# Recognition of an acyl carrier protein by a nanobody

A serine distinguishes this site, the one that in acyl carrier proteins normally bears the phosphopantetheine arm. The target is the acyl carrier protein of Chitinophaga sp., or possibly one domain of it, and the binder is a nanobody of 125 residues. Every structure and outcome here is computed, and none rests on a binding measurement.

Target sequence: MSDINTFRKNFVGIFPKEPANLTNDTIFRSIPEWDSMAALALIAMLDDEYKIEVEIEELKQANTINELYSFVQSKS

Starting nanobody: QVQLQESGGGLVQAGGSLRLSCAASGGTSSIRAMGWFRQAPGKEREFVAASKVSGDSTYYADSVRGRFTISRDNAKNTVYLEMNSLKPEDTAVYYCAATRGRPYYILYESFIDFWGQGTQVTVSS

Co-folded model of the target and the binder:
Amino acid sequence: MSDINTFRKNFVGIFPKEPANLTNDTIFRSIPEWDSMAALALIAMLDDEYKIEVEIEELKQANTINELYSFVQSKS
Amino acid sequence: QVQLQESGGGLVQAGGSLRLSCAASGGTSSIRAMGWFRQAPGKEREFVAASKVSGDSTYYADSVRGRFTISRDNAKNTVYLEMNSLKPEDTAVYYCAATRGRPYYILYESFIDFWGQGTQVTVSS
């Protein structure tokens, strides 16, 4: 399992325009870059980088990068 | 140079079905994902569906989820889009797309490396 800094880098990489000043505690669905395509890109990134298949409803459990990282670790 | 060739477009009544095909040729070993975008008159081109080249992962826009199915024949470097329960708002030029970068780049028009010429789908009411 890669560390959280690598995970954050992979997370910001899902956006065509990289979000500025994103922290591990930012509520990522509230940032301007977040839209319905971002949700799909997140699912695709988790599949590609972490080999987990998740539904969008499962991702609603996590609101921050910290929470998302913990969720991904629980699926590994 | 990768080339993408679409086929299967046409005219169909609402509620009907069509199957689109897109064959890739040339330096296809560099392709990480393939998929479909569409552009209706007066609108921006939008993502429809995509498949990773590696593995079985597929992705759908909300507007087509449950009605469209993407599949891939790896031996032929071909993706298919089976479109069911078609609606007039599905009327558009459908473009095959491919990306060399990370597979999820397929979701964003600005990251697409290769485009087909497009095939017209018209759904009459």
């Amino acid at each position: 399992m890669s560390d959280i800094n690598t995970f954050r880098k992979n997370f910001v990489g899902i956006f065509p325009k990289e979000p500025a000043n994103l922290t591990n505690d930012t509520i990522f669905r509230s940032i301007p870059e977040w839209d319905s395509m971002a949700a799909l890109a997140l699912i695709a990134m988790l599949d590609d980088e972490y080999k987990i298949e998740v539904e969008i409803e499962e991702l609603k459990q996590a609101n921050t990068i910290n929470e998302l990282y913990s969720f991904v670790q629980s699926k590994s | 140079q990768v080339q993408l060739q679409e086929s299967g477009g046409g005219l169909v009544q609402a509620g009907g079905s069509l199957r689109l095909s897109c064959a890739a040729s040339g330096g296809t070993s560099s392709i990480r994902a393939m998929g479909w975008f569409r552009q209706a008159p007066g609108k921006e081109r939008e993502f429809v569906a995509a498949s990773k080249v590696s593995g079985d992962s597929t992705y759908y826009a909300d507007s087509v989820r449950g009605r469209f199915t993407i599949s891939r024949d790896n031996a032929k470097n071909t993706v298919y889009l089976e479109m069911n329960s078609l609606k007039p708002e599905d009327t558009a030029v459908y473009y095959c797309a491919a990306t060399r970068g990370r597979p999820y780049y397929i979701l964003y028009e600005s990251f697409i490396d290769f485009w087909g010429q497009g095939t017209q789908v018209t759904v009459s009411s």

Numbering runs sequentially along each chain and follows no antibody scheme. The target's Ser36 lies at the start of a helix that displays a nonpolar face (Met37, Leu40, Ala41, Ile43, Ala44, Met45) and then an acidic end (Asp47, Asp48, Glu49). A loop carrying Glu53, Val54 and Glu55 follows, while the stretch from Gly13 to Pro16 forms the opposite rim.

The nanobody meets this surface through CDR2, CDR3 and framework Phe47. All mutations are in the nanobody, and each trial is built on and compared with the incumbent, the best design so far.

## The nonpolar helix face

Trial 1, Tyr105Phe + Leu107Gly, makes the modelled interaction weaker. In the incumbent, CDR3's Leu107 rests on the target's Met37, Leu40 and Ala41, whereas Tyr105 only grazes target Gly13. The variant cannot be placed reliably on the target. Glycine leaves nothing to cover the nonpolar patch, so it is the likelier cause.

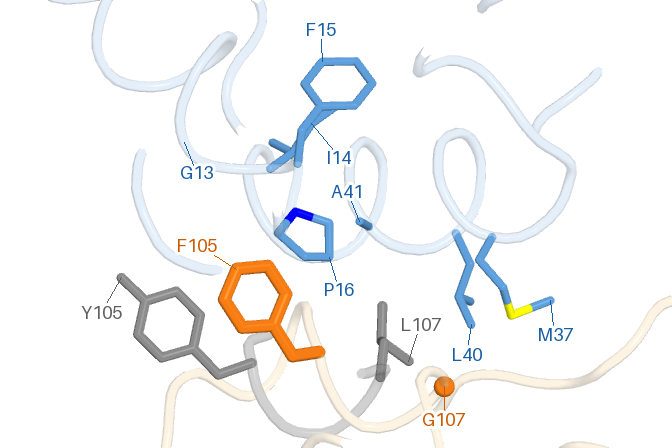
Tyr105Phe + Leu107Gly near target Gly13, Met37, Leu40 and Ala41, with old side chains gray, new ones orange and target residues blue. In every panel, a dashed line is a polar contact in that particular model; some don't hold up in repeat predictions, and the text doesn't count them.

In trial 2, Tyr104Glu + Leu107Pro + Tyr108Lys is expected to hurt badly, and no dependable complex emerges. Besides Leu107, it removes Tyr104 from the target's Ile14, Ala44, Met45 and Asp48, and Tyr108 from target Pro16, Met37, Ala41 and a hydrogen bond to the Ile14 backbone. Much nonpolar cover probably goes at once, and the glutamate would face an already acidic surface.

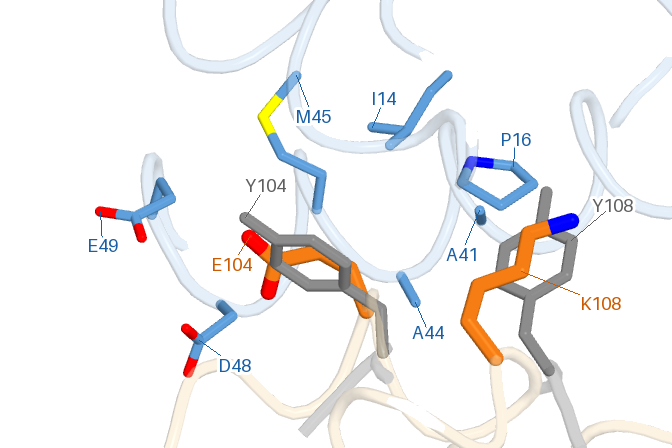
Tyr104Glu + Tyr108Lys beside target Ile14, Pro16, Met45 and Asp48.

## The rim from Gly13 to Pro16

With Lys52His + Phe111Arg, trial 3, the modelled interaction gets stronger. CDR3's Phe111 lay against target Pro16, whereas the arginine donates hydrogen bonds to the backbone of target Gly13, Ile14 and Phe15. In CDR2, His52 merely brushes target Asp47 and Asp48, giving up the lysine's salt bridges but also its closeness to the like-charged target Lys51. The binder's Tyr108 shifts its hydrogen bond from target Ile14 to Asp35. Either mutation could supply the gain, and both pass into the new incumbent.

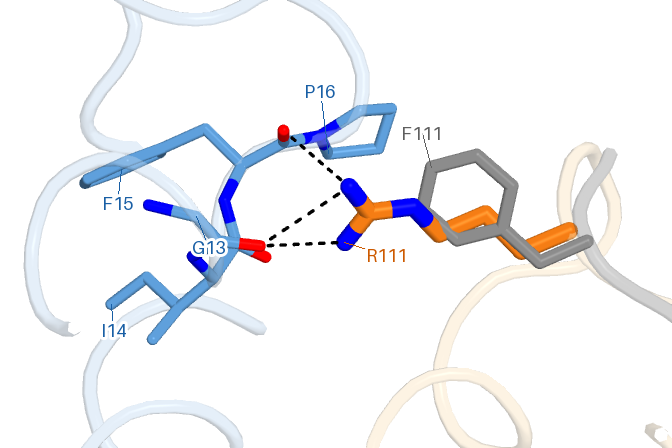
Phe111Arg with target Gly13, Ile14, Phe15 and Pro16.

Trial 4 tests Pro103Ser + Arg111Tyr, and the modelled interaction weakens. The serine hydrogen-bonds to target Asp48, and the binder's Arg32 gains a salt bridge there. However, Tyr111 exchanges the arginine's backbone hydrogen bonds for simple contact with target Pro16, and the binder's Tyr59 loses its bond to target Asp47. The new polar contacts apparently fail to repay such losses.

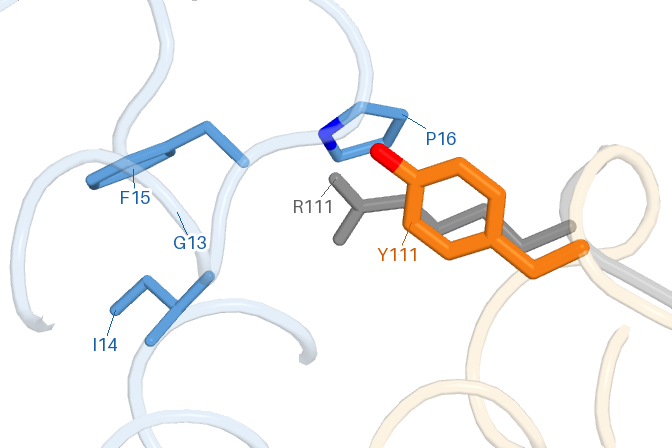
Arg111Tyr against the target segment from Gly13 to Pro16.

Tyr105Leu + Tyr108Ala, in trial 5, leaves the modelled interaction much weaker, with no trustworthy placement. Binder position 105 had little contact to lose, but Tyr108 spanned the target's Pro16, Asp35, Met37 and Ala41. Alanine is presumably too small to bridge rim and helix.

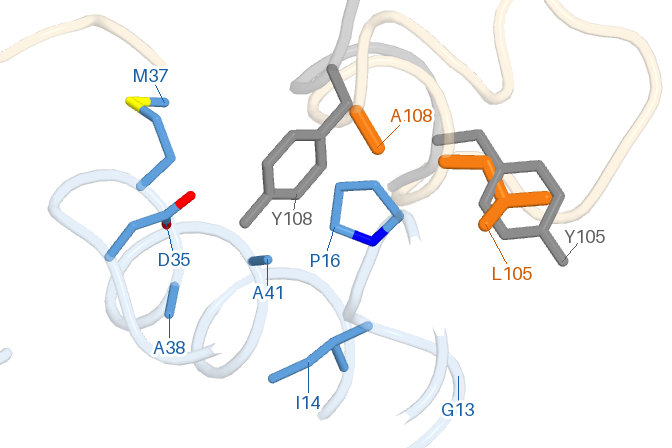
Tyr105Leu + Tyr108Ala among target Gly13, Pro16, Asp35, Met37 and Ala41.

## The length of the helix and its acidic end

Trial 6 combines Tyr59Ile + Leu107Asn + Ser110Glu and is expected to hurt severely. CDR2's Tyr59 covered target Leu40 and Ala44 and hydrogen-bonded to Asp47, while the binder's Ser110 scarcely reached target Pro16. The variant finds no convincing fit. Plausibly, losing the ring and setting a polar amide at 107 spoil neighbouring parts of the same nonpolar face.

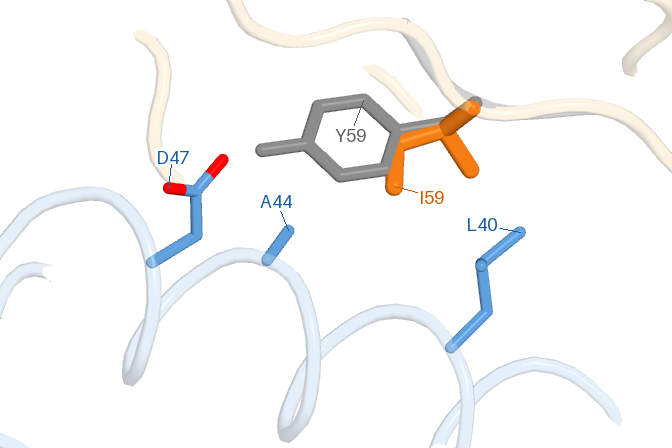
Tyr59Ile near target Leu40, Ala44 and Asp47, with the variant overlaid on the earlier design's pose.

Trial 7 brings His52Lys + Ser57Arg + Tyr104Arg, and the modelled interaction becomes much stronger. The restored Lys52 pairs with target Asp47. CDR2's Ser57 had hydrogen-bonded to that aspartate, but Arg57 reaches the loop beyond, touching target Glu53, bonding to the Val54 backbone and forming a salt bridge with Glu55.

The binder's Arg104 keeps the tyrosine's contact with target Ala44 and Met45 and adds salt bridges to Asp48 and Glu49, plus a backbone hydrogen bond to Asp48. Arginine seems suited to this boundary because its hydrocarbon stem can lie on the helix while its charged tip meets the acids. All three mutations are carried forward, with their individual shares unresolved.

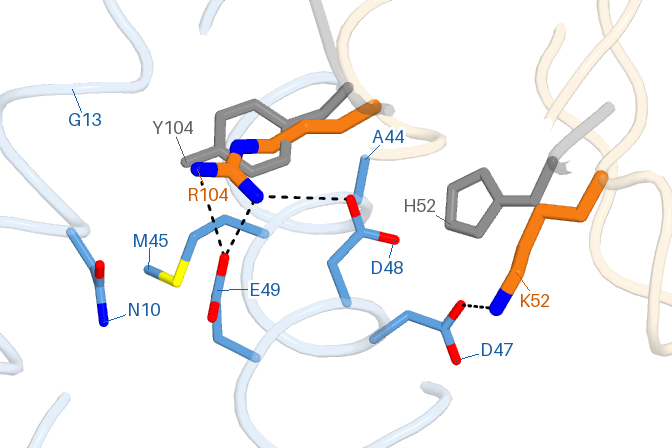
His52Lys + Tyr104Arg with target Ala44, Met45, Asp47, Asp48 and Glu49.

In trial 8, Val53Trp + Arg57Ser + Arg104Phe greatly weakens the modelled interaction. Neither side chain at binder position 53 makes lasting contact. Ser57 falls back to target Asp47, and Phe104 spreads onto target Gly13 and Ile14 but cannot pair with Asp48 or Glu49. Wider nonpolar contact seems a poor substitute for the arginines' salt bridges.

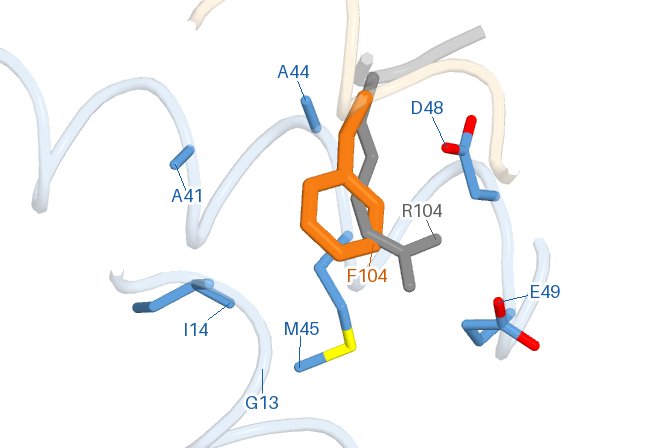
Arg104Phe beside target Gly13, Ile14, Met45, Asp48 and Glu49.

Arg57Ser + Arg104Phe + Glu109Pro, trial 9, is expected to hurt a great deal. Binder position 109 stays clear of the target, and Ser57 and Phe104 behave much as in trial 8. A large loss with a different third mutation points to the removal of the arginines, without separating them.

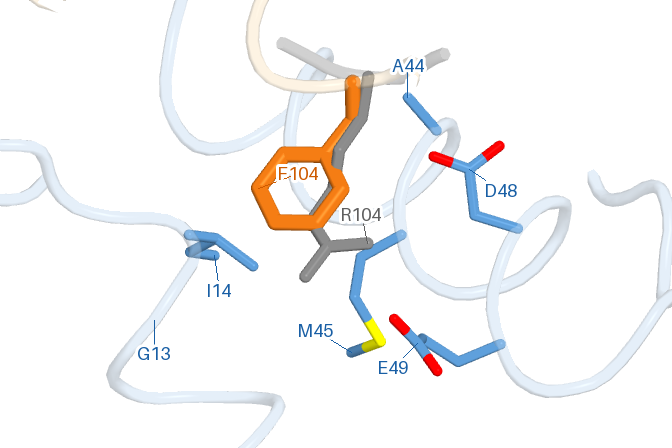
Arg104Phe with target Ile14, Ala44, Met45, Asp48 and Glu49.

For trial 10, Pro103Ala + Arg104Tyr + Tyr108Asp, the modelled interaction is weaker. Ala103 makes a backbone hydrogen bond to target Asp48, but Tyr104 lies against the helix without salt bridges. Asp108 still touches target Pro16 and loses the tyrosine's hold on Ile14. The drop is smaller than in trials 8 and 9, which suggests that the retained Arg57 contributes.

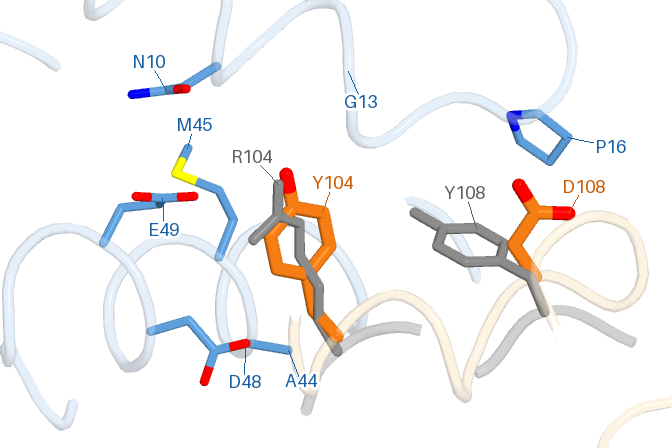
Arg104Tyr + Tyr108Asp near target Pro16, Met45, Asp48 and Glu49.

## Where CDR2 meets the helix

Trial 11, Lys52Arg + Tyr59Leu + Arg102Phe, is expected to hurt. Arg52 pairs with target Asp48 as well as Asp47. Yet Leu59 only skims target Leu40, Ile43 and Ala44, the latter two of which the tyrosine covered, and CDR3's Phe102 forfeits a salt bridge to target Glu49. These losses appear to outweigh the added pairing.

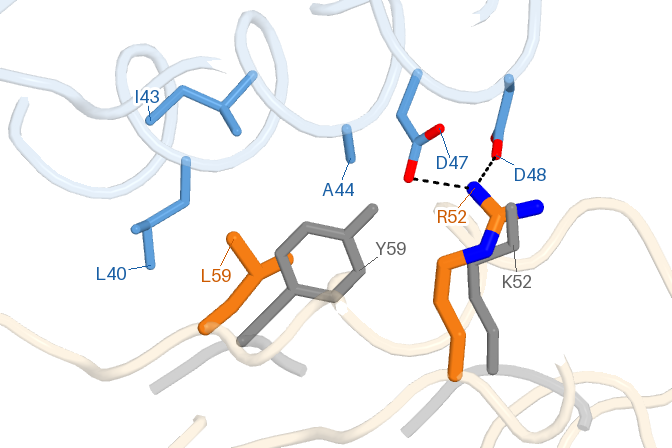
Lys52Arg + Tyr59Leu facing target Leu40, Ile43, Ala44, Asp47 and Asp48.

Under Lys52Asn + Tyr59Thr + Leu107Ile, trial 12, the modelled interaction gets far weaker, and the complex has no reliable arrangement. The charge facing target Asp47 is gone, as is the ring over target Ile43 and Ala44. Isoleucine keeps position 107 nonpolar, and in this company its own effect cannot be judged.

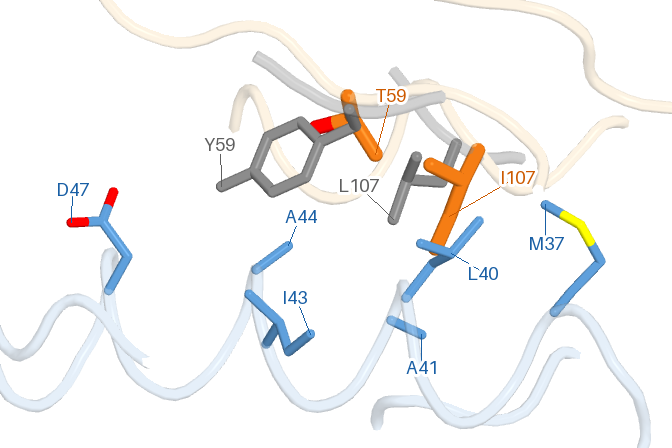
Tyr59Thr + Leu107Ile along target Met37, Leu40, Ala41, Ile43 and Ala44.

Trial 13 introduces Arg32Lys + Tyr59Phe + Pro103Ile, which is expected to help. CDR1's position 32 makes no steady contact either way. Phe59 adds target Leu40 to the tyrosine's Ile43 and Ala44. The hydroxyl may have been dispensable, since its bond to target Asp47 disappeared in trial 7. Ile103 lies against target Asp47 as well as Asp48 and, unlike proline, has a backbone NH to donate. It gains a backbone hydrogen bond to Asp48, while the binder's Lys52 gains a salt bridge to target Glu53. The set becomes the incumbent.

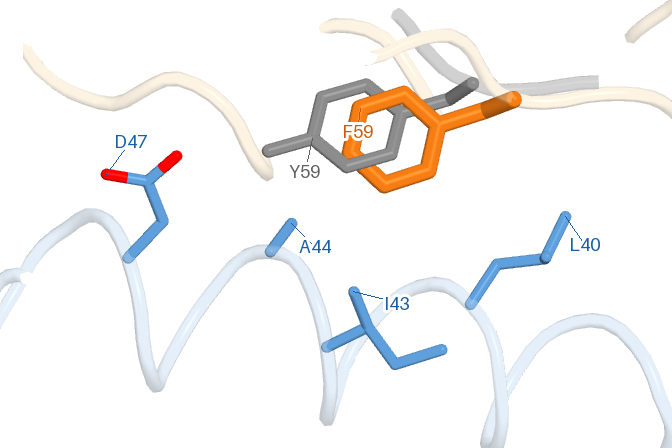
Tyr59Phe over target Leu40, Ile43, Ala44 and Asp47.

Lys52Arg + Phe59Tyr + Ile103Pro, in trial 14, weakens the modelled interaction. Arg52 trades target Glu53 for Asp48 and bonds to the Ala44 backbone. Tyr59 covers only target Ala44, and Pro103 loses both the contact with target Asp47 and the backbone bond. This is consistent with a benefit from Phe59 and Ile103, though the change at 52 clouds the comparison.

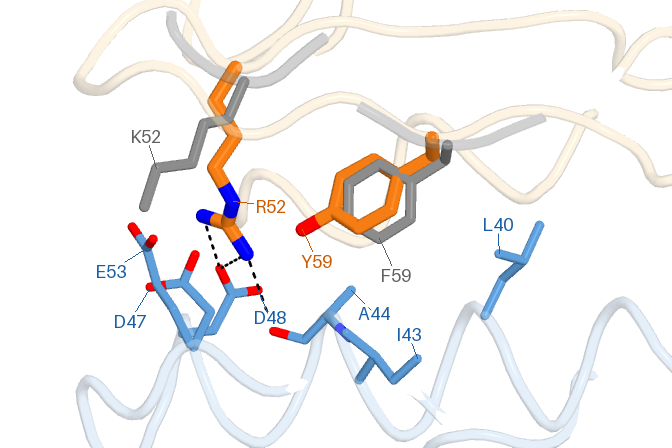
Lys52Arg + Phe59Tyr near target Leu40, Ala44, Asp47, Asp48 and Glu53.

## The groove between rim and helix

In trial 15, Asp56His + Ile103Arg + Tyr108Phe makes the modelled interaction far weaker. Binder position 56 has no stable contact before or after. Arg103 forms salt bridges with target Asp47 and Asp48, but sits near target Lys51 and lacks the isoleucine's backbone bond. Phe108 keeps target Pro16 and Ala41 but, having no hydroxyl, loses the bond to the Ile14 backbone. Repulsion and lost hydrogen bonds may both contribute.

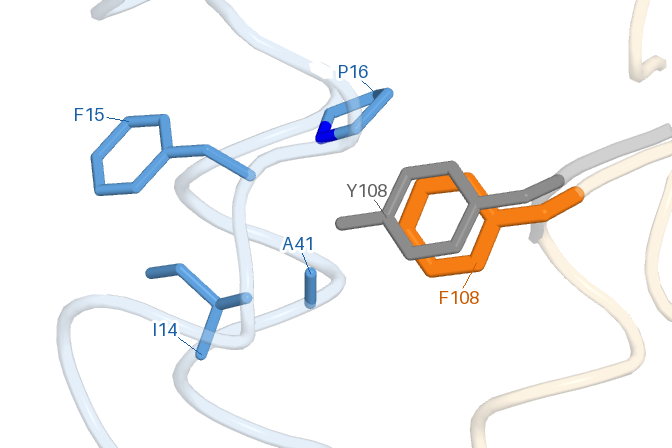
Tyr108Phe beside target Ile14, Phe15, Pro16 and Ala41.

Trial 16, Arg57Lys + Leu107Trp + Tyr108Ile, is expected to hurt heavily and yields no credible complex. Lysine keeps the charge but may not reproduce arginine's hold on target Val54 and Glu55. Tryptophan may crowd the patch at target Met37, Leu40 and Ala41, and isoleucine has no hydroxyl for the target's Ile14 backbone.

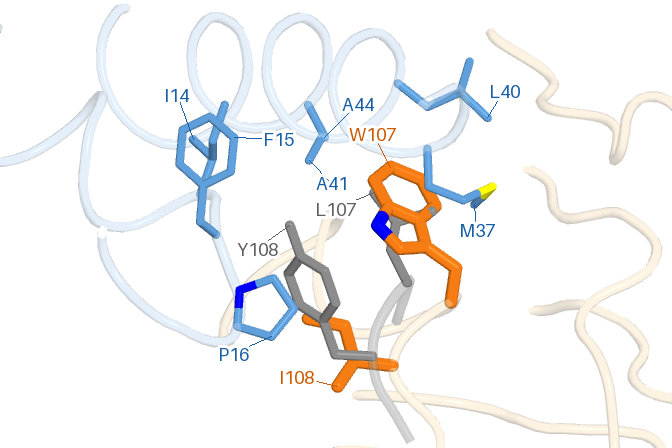
Leu107Trp + Tyr108Ile among target Ile14, Pro16, Met37, Leu40 and Ala41.

## What the target asks of a binder

The best design is that of trial 13, which carries Arg32Lys + Ser57Arg + Tyr59Phe + Pro103Ile + Tyr104Arg + Phe111Arg relative to the start. Its modelled interaction is much stronger than the starting nanobody's, and its interface is predicted with confidence.

Final nanobody: QVQLQESGGGLVQAGGSLRLSCAASGGTSSIKAMGWFRQAPGKEREFVAASKVSGDRTFYADSVRGRFTISRDNAKNTVYLEMNSLKPEDTAVYYCAATRGRIRYILYESRIDFWGQGTQVTVSS

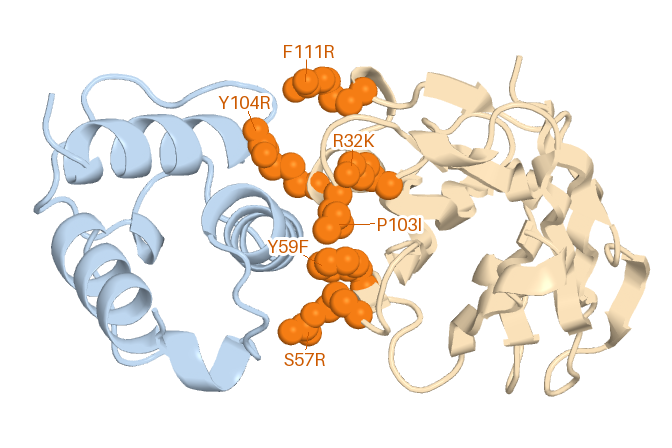
The whole final complex, with the target pale blue, the binder pale orange and side chains that differ from the start as orange spheres.

The predictions favor a nonpolar centre flanked by positive charge. The binder's Leu107, Phe59 and Phe47 cover the target helix from Met37 to Ala44, and Tyr108 joins ring contact to a hydrogen bond with the target's Ile14 backbone. On the acidic side, binder Lys52 pairs with target Asp47 and Glu53, Arg57 with Glu55, Arg102 with Glu49, and Arg104 with Asp48 and Glu49. Binder position 103 fares best as isoleucine, offering bulk and a free backbone NH. The binder's Lys32 and Arg111 have no steady contact in the final model, so their value is uncertain.

The predictions argue against replacing Leu107 or Tyr108, putting a non-aromatic residue at 59, removing the arginines at 57 and 104, or adding positive charge at 103, close to the target's Lys51. Because every trial changes several residues together, these are preferences inferred from combinations.